# Mutations at the interface between a nanobody and 4-carboxymuconolactone decarboxylase

The target is a bacterial 4-carboxymuconolactone decarboxylase.

Target sequence: MTNPASQHDINSPGNLARRRHGQSVLSEIDGQQGEAVIDSLADINPALAHHVAAFAFGDIYDRPGLDARSRQLVTLGVLTALGGCQPQLRVHLGAALNVGISREEITEALLHAAVYCGFPRALNATFTAREVFTERDDPPAS

Starting nanobody (VHH) sequence, numbered sequentially along the chain: DVQLQASGGGSVQAGGSLRLSCVASQNIKDFVDMGWYRQVPGSQRERVALIVDDVAFYAGSVEGRFTISRDNAKNSIYLQMNNLKPEDSAVYYCRAREGRAYWGQGTQVTVSS

The two are predicted to dock like this:
């Protein structure tokens, strides 16, 4: 049963289903670290957490017209060009590795982005990539 | 590994009906979602219907004409396709997701005017 108020209700049956689907996609792409970020939003901005899972992952990332690998490369380029998105860039660098993008392909993508966003953005993104690669080579204690 | 077997495609005149079936090799209660996609040669695959916990979602072009359902006892989902149009001609694929997504092989649907 749906009424006009329930269309904005993130806990309506339809929106619960959309979010559960999106969370499953998010878990495959970003893993437990991405899940933790979304869970951490529940107390302060639950609508944002909902739309990240349901829209970004469920509606967009799960579209069949571009594979997950290619979508991550686009995401890395956009976050690099925006700047100021280091926490999100770290998450998506990890997600890129999880979907099988090599470290060499990541650094090539960041170099390519410099053509359009300039050296400071590409340098900052490359240093962030170094941090992610280092964490994978020497992971912190649990 | 999960296997999905799609069937039920065929040729039909415009206005007719077909029912597609997709049988899974494991208990379909284990999947977060299942759905049907279609692809016309030279075009991208598109989602036609998705079912999550008994809530169904449809592409606008098929809403009101197609119905997705599931039968847990038979480990199957179905797509009932009514009032078919030539534009519905495509290879139809089923998908199931438990995190990772699994695809069935396609079944051809051809609708002639």

All structures, and all effects on binding judged from their interfaces, are computed rather than measured.

## CDR2 and CDR1 against target A17 to H21

In step 1, with V55->P/F57->W, binding is expected to decrease sharply relative to the starting design, which serves as the baseline. Binder V55 and F57, both in CDR2, rest against A17 on a target helix, and F57 also lies against target R18. The variant cannot be placed reliably on the target. Proline may distort the binder backbone, or tryptophan may be too large for the site, but the two effects cannot be separated. Neither mutation is kept.

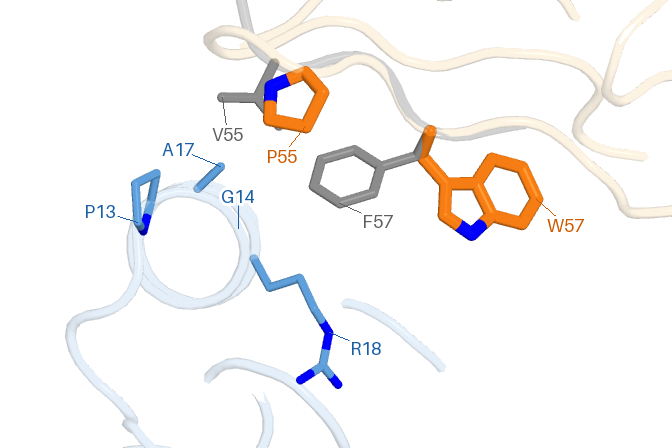
V55->P/F57->W overlaid on the baseline pose, with old side chains in gray, new ones in orange, and target P13, G14, A17 and R18 in blue. These views use one predicted model apiece and draw its polar contacts as dashes; some don't hold up in repeat predictions, and the text doesn't count them.

In step 2, D33->Y/A101->N is predicted to reduce affinity greatly compared with the baseline. Beforehand, binder D33 in CDR1 sits against target H21, while binder A101 in CDR3 only grazes target E28. Afterwards, no dependable binding mode emerges. Both replacements add bulk, so crowding is possible at either site. The baseline stands.

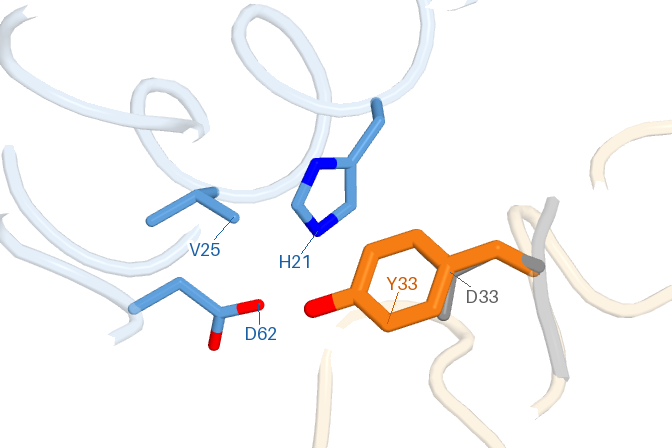
D33->Y superimposed on the baseline pose, with target H21, V25 and D62.

Applied in step 3, F57->S is predicted to be highly detrimental to binding. A small polar side chain replaces the ring that covers target A17 and R18, and the binder's position becomes uncertain. This single mutation suggests that the interface relies on a broad nonpolar face here, suited to the alanine methyl group and the long arginine side chain. Binder F57 is retained.

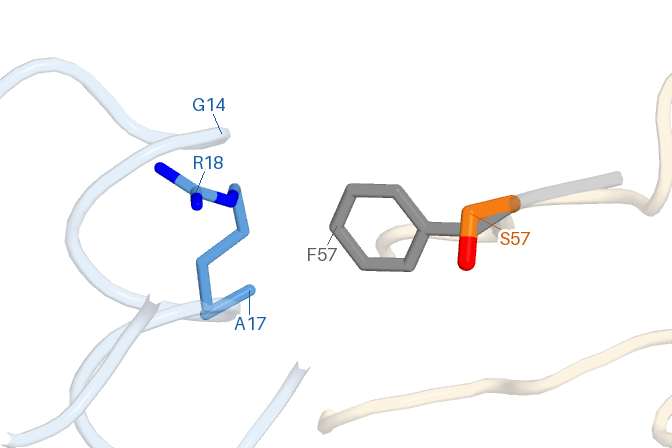
F57->S beside target G14, A17 and R18.

## CDR3 beside target S24 and E28

In step 4, A101->G is predicted to render the binder more potent at binding the target. Glycine, like the alanine before it, makes only marginal contact with target E28, and the changes appear elsewhere. Binder R47 gains a hydrogen bond to target H21 and a salt bridge with target D62, binder R97 settles against target S24, and binder R45 loses contact with target P64. The backbone freedom of glycine may let the binder seat itself differently. This variant becomes the baseline.

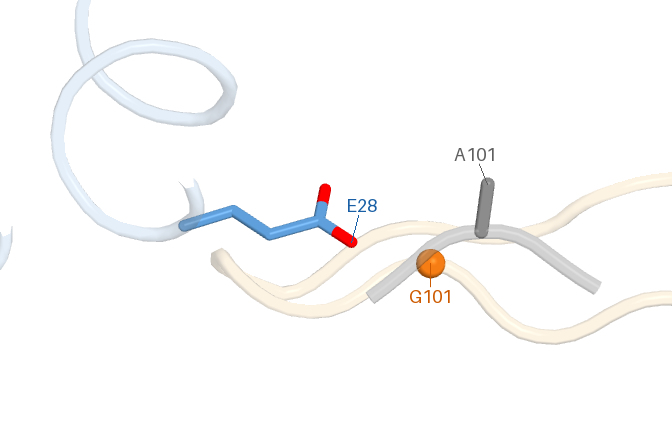
A101->G beside target E28.

Step 5 tests G99->K, whose computed outcome is a strong destabilization of the complex. In the baseline, the backbone of binder G99 forms a hydrogen bond with target S24, whereas the lysine variant has no well-defined placement. With the rest of this sequence unchanged, CDR3 may be unable to accommodate a long, positively charged side chain there. The mutation is not carried forward.

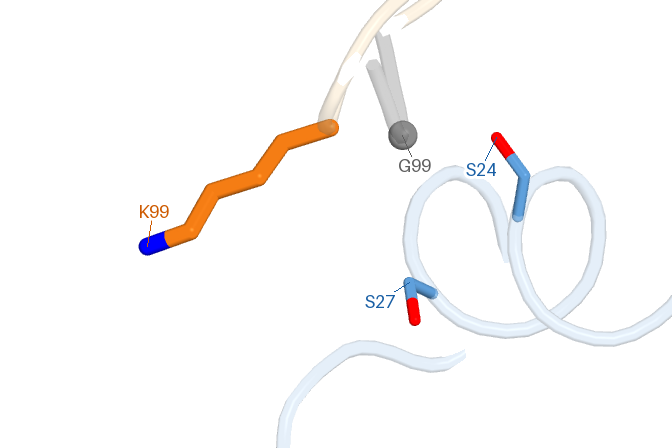
G99->K overlaid on the baseline pose, with target S24 and S27.

## Nonpolar contacts and salt bridges across the CDRs

Once V52->I/F57->L is introduced in step 6, binding is expected to fall far below that of the baseline. Both original CDR2 residues contact target A17, and binder F57 also reaches target R18. The replacements remain hydrophobic, yet the model finds no convincing complex. Shape therefore seems to matter as well as hydrophobicity, although either mutation could be responsible. Both are dropped.

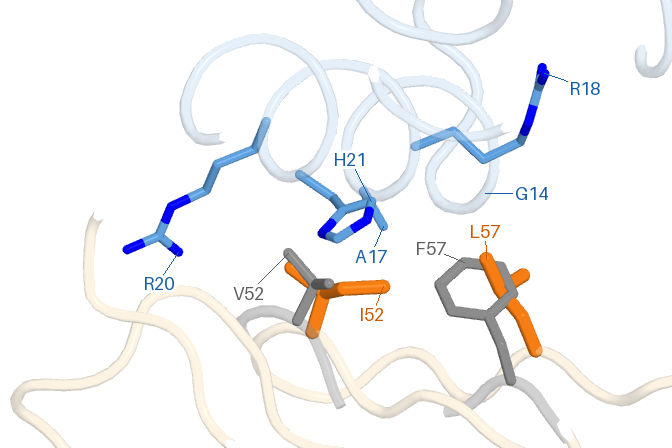
V52->I/F57->L with target G14, A17, R18, R20 and H21.

In step 7, R95->E is predicted to weaken affinity severely compared with the baseline. There, binder R95 in CDR3 forms salt bridges with target E28 and D62. Glutamate would put a negative charge next to these carboxylates, and repulsion is a likely reason why the variant has no reliable pose. The arginine stays.

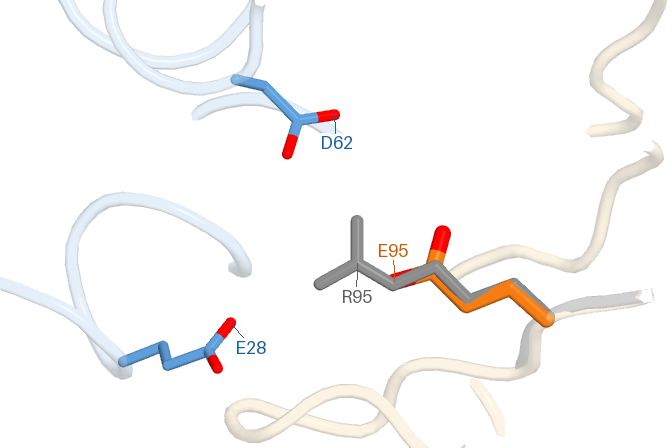
R95->E superimposed on the baseline pose, with target E28 and D62.

Applied in step 8, V32->S/V55->I is predicted to be very harmful to binding. Binder V32 in CDR1 leans on target R20 and S24, and binder V55 on target A17, but the variant's contacts cannot be assigned with confidence. Serine removes nonpolar surface at one site and isoleucine adds bulk at the other, either of which could spoil a close fit. The baseline is unchanged.

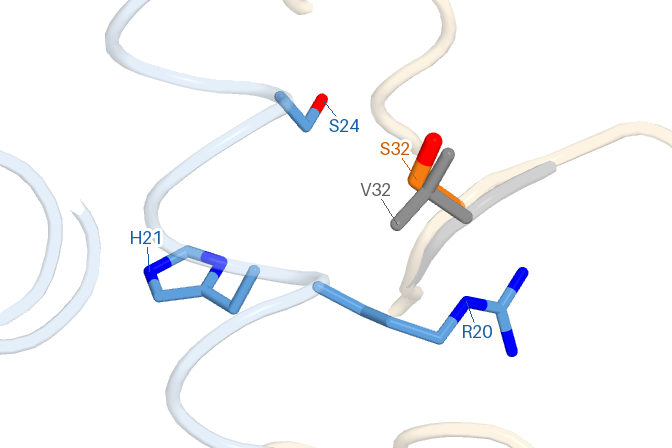
V32->S overlaid on the baseline pose, with target R20, H21 and S24.

## The margins of CDR1 and CDR3

In step 9, K29->P/G101->S renders the binder much less potent in the prediction. Binder K29 in CDR1 has no persistent partner on the target, and binder G101 only brushes target E28, so direct contacts do not explain why the variant lacks a clear binding mode. An effect on loop conformation is possible, since both mutations restrict the backbone. Neither is kept.

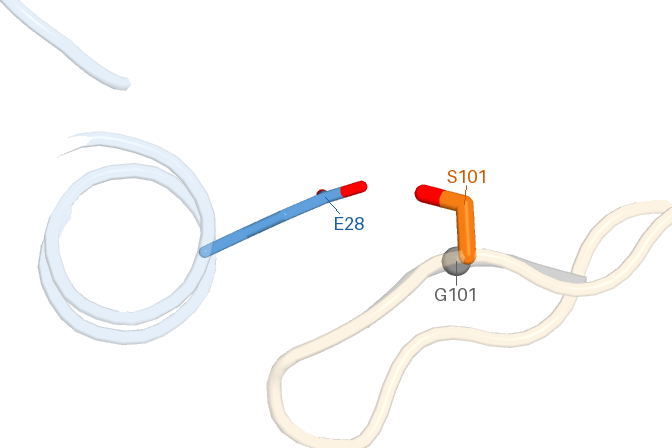
G101->S placed on the baseline pose, with target E28.

## CDR1 and CDR2 around target R20 and H21

Step 10 tests D33->Y alone, and the modelled outcome is a less stable complex. In the current baseline, binder D33 both touches target H21 and hydrogen-bonds to it. Tyrosine keeps the contact but bonds to target D62 instead. Binder R47 also loses its hydrogen bond to target H21, while binder R45 regains contact with target P64. The new interactions apparently do not make up for those lost at the histidine, and the mutation is discarded.

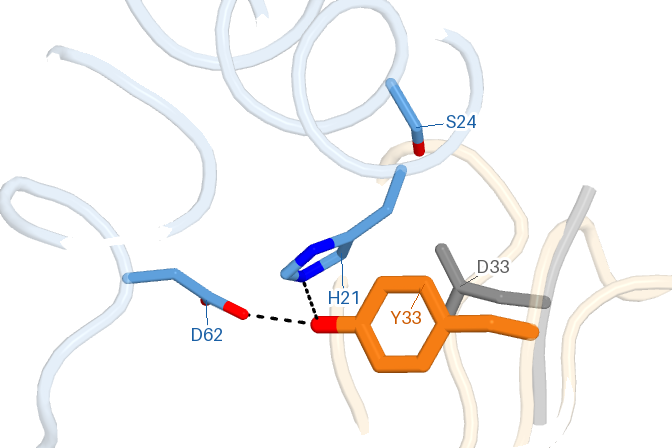
D33->Y with target H21, S24 and D62.

With D33->Q/D53->Y in step 11, binding is expected to decrease steeply relative to the baseline. Binder D33 is a hydrogen-bond partner of target H21, and binder D53 in CDR2 forms a salt bridge with target R20. The variant yields no trustworthy pose. Tyrosine cannot supply the negative charge that complements the arginine, and glutamine may be too long for the histidine site, but neither effect is isolated. Both aspartates remain in the baseline.

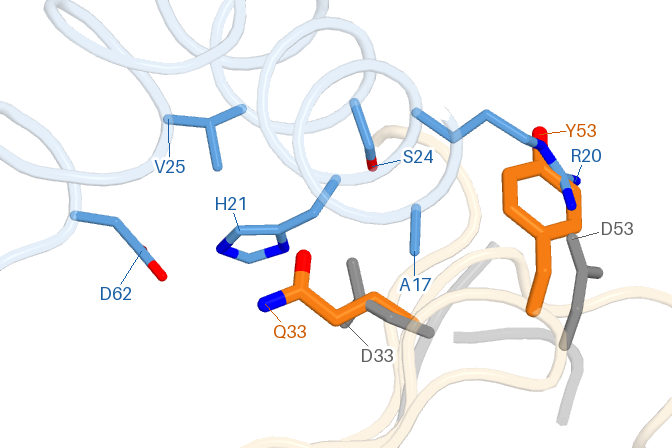
D33->Q/D53->Y overlaid on the baseline pose, with target A17, R20, H21, S24, V25 and D62.

In step 12, V52->M is predicted to reduce affinity greatly compared with the baseline. The short, branched valine fits against target A17, whereas methionine leaves the binder without a settled position. Because alanine protrudes so little from the helix, CDR2 probably approaches closely and has little room for a longer side chain. Binder V52 is retained.

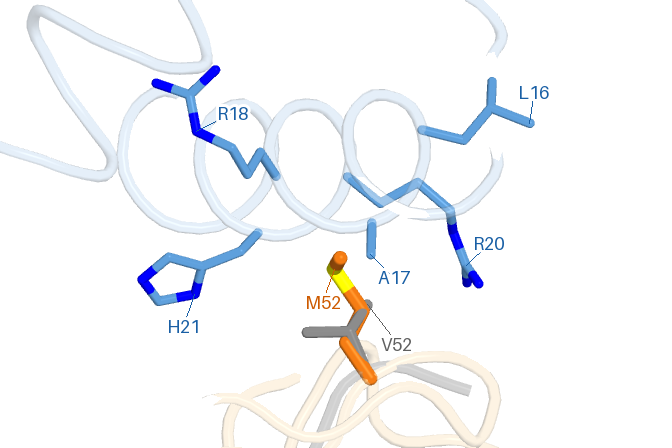
V52->M superimposed on the baseline pose, with target L16, A17, R18, R20 and H21.

## CDR1 and CDR3 along target H21 to E28

Applied in step 13, D33->S/G99->K is predicted to be beneficial for binding. Serine preserves both the contact and the hydrogen bond with target H21. Binder K99 only skims target S24 and E28, and the backbone hydrogen bond to target S24 passes from binder position 99 to E98. Elsewhere, binder F57 gains contact with target G14 and binder R45 with target P64, while binder R47 gives up its bonds to target H21 and D62.

G99->K alone is strongly unfavorable on the same baseline in step 5, so serine at position 33 appears to make the lysine acceptable, perhaps by allowing a small shift in seating. Whether the lysine adds anything is unknown, because D33->S is not tested alone. The double mutant becomes the baseline.

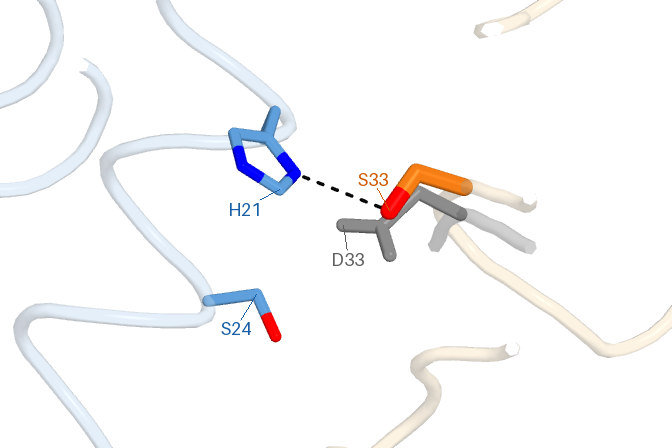
D33->S beside target H21 and S24.

In step 14, E98->L/G101->A is predicted to make the binder more potent than the baseline. Binder L98 keeps the backbone hydrogen bond to target S24, which needs no particular side chain, and the restored A101 stays at the fringe of target E28. The contacts thus do not explain the gain. Removing a negative charge near the acidic part of the target may help, but neither mutation can be credited separately. Both are carried forward.

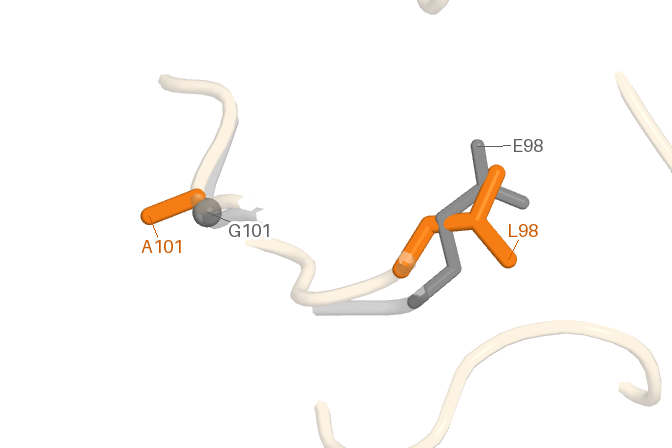
E98->L/G101->A, with no target residue near enough to be drawn.

Step 15 tests K29->L/S33->D, and the computed outcome is a greatly destabilized complex. Binder K29 has no lasting target contact, while binder S33 rests on target H21 and hydrogen-bonds to it. The variant cannot be positioned with confidence. It recreates the binder D33 and K99 pairing of step 5, consistent with that combination being unfavorable, although L29 may also contribute. Neither mutation is kept.

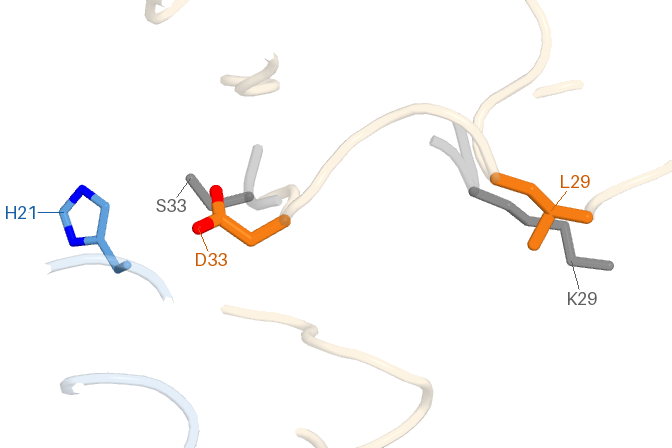
K29->L/S33->D with target H21.

## The interface as a whole

The best design is that of step 14, which is predicted to bind far better than the starting nanobody. It carries D33->S/E98->L/G99->K, position 101 having returned to alanine.

Final sequence: DVQLQASGGGSVQAGGSLRLSCVASQNIKDFVSMGWYRQVPGSQRERVALIVDDVAFYAGSVEGRFTISRDNAKNSIYLQMNNLKPEDSAVYYCRARLKRAYWGQGTQVTVSS

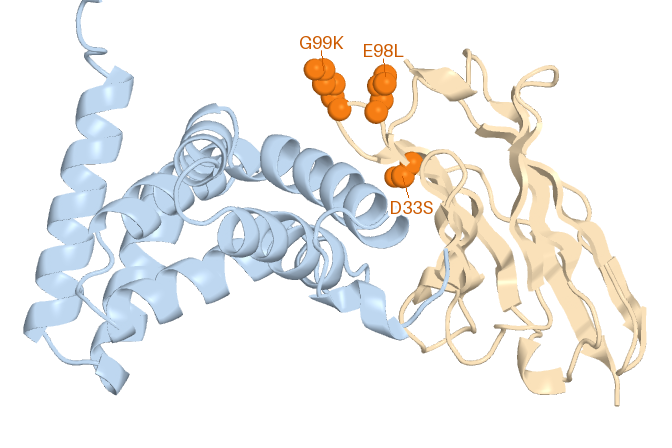
The final complex, with the target in pale blue, the binder in pale orange, and the side chains that differ from the start as orange spheres.

The predictions favor a closely fitted nonpolar CDR2 surface over target A17, made of compact valines at binder positions 52 and 55 and phenylalanine at 57, whose ring also meets target G14 and R18. Every variant that alters this group fares much worse, although only V52->M and F57->S are tested singly. Nearby, binder V32 contacts target R20 and S24, and binder D53 offers target R20 a negative charge. The case for keeping these two rests on their contacts and on double mutants. Binder L50 against target H21, and framework residues Y37, Q44 and R45 against the target loop at P64 and G65, are not probed by mutation.

Toward target E28 and D62, the predictions favor positive charge, supplied by binder R95 and R97. Target S24 takes a hydrogen bond from the CDR3 backbone, and leucine is accepted at binder position 98. Target H21 is best served by a small hydrogen-bonding residue at binder position 33, with serine preferred when position 99 is lysine. Binder position 101 is small, glycine or alanine, in every favored design. The changes to avoid, on these predictions, are reshaping the CDR2 patch, reversing the charge at position 95, placing a bulky residue at position 33, and combining D33 with K99 in the binder.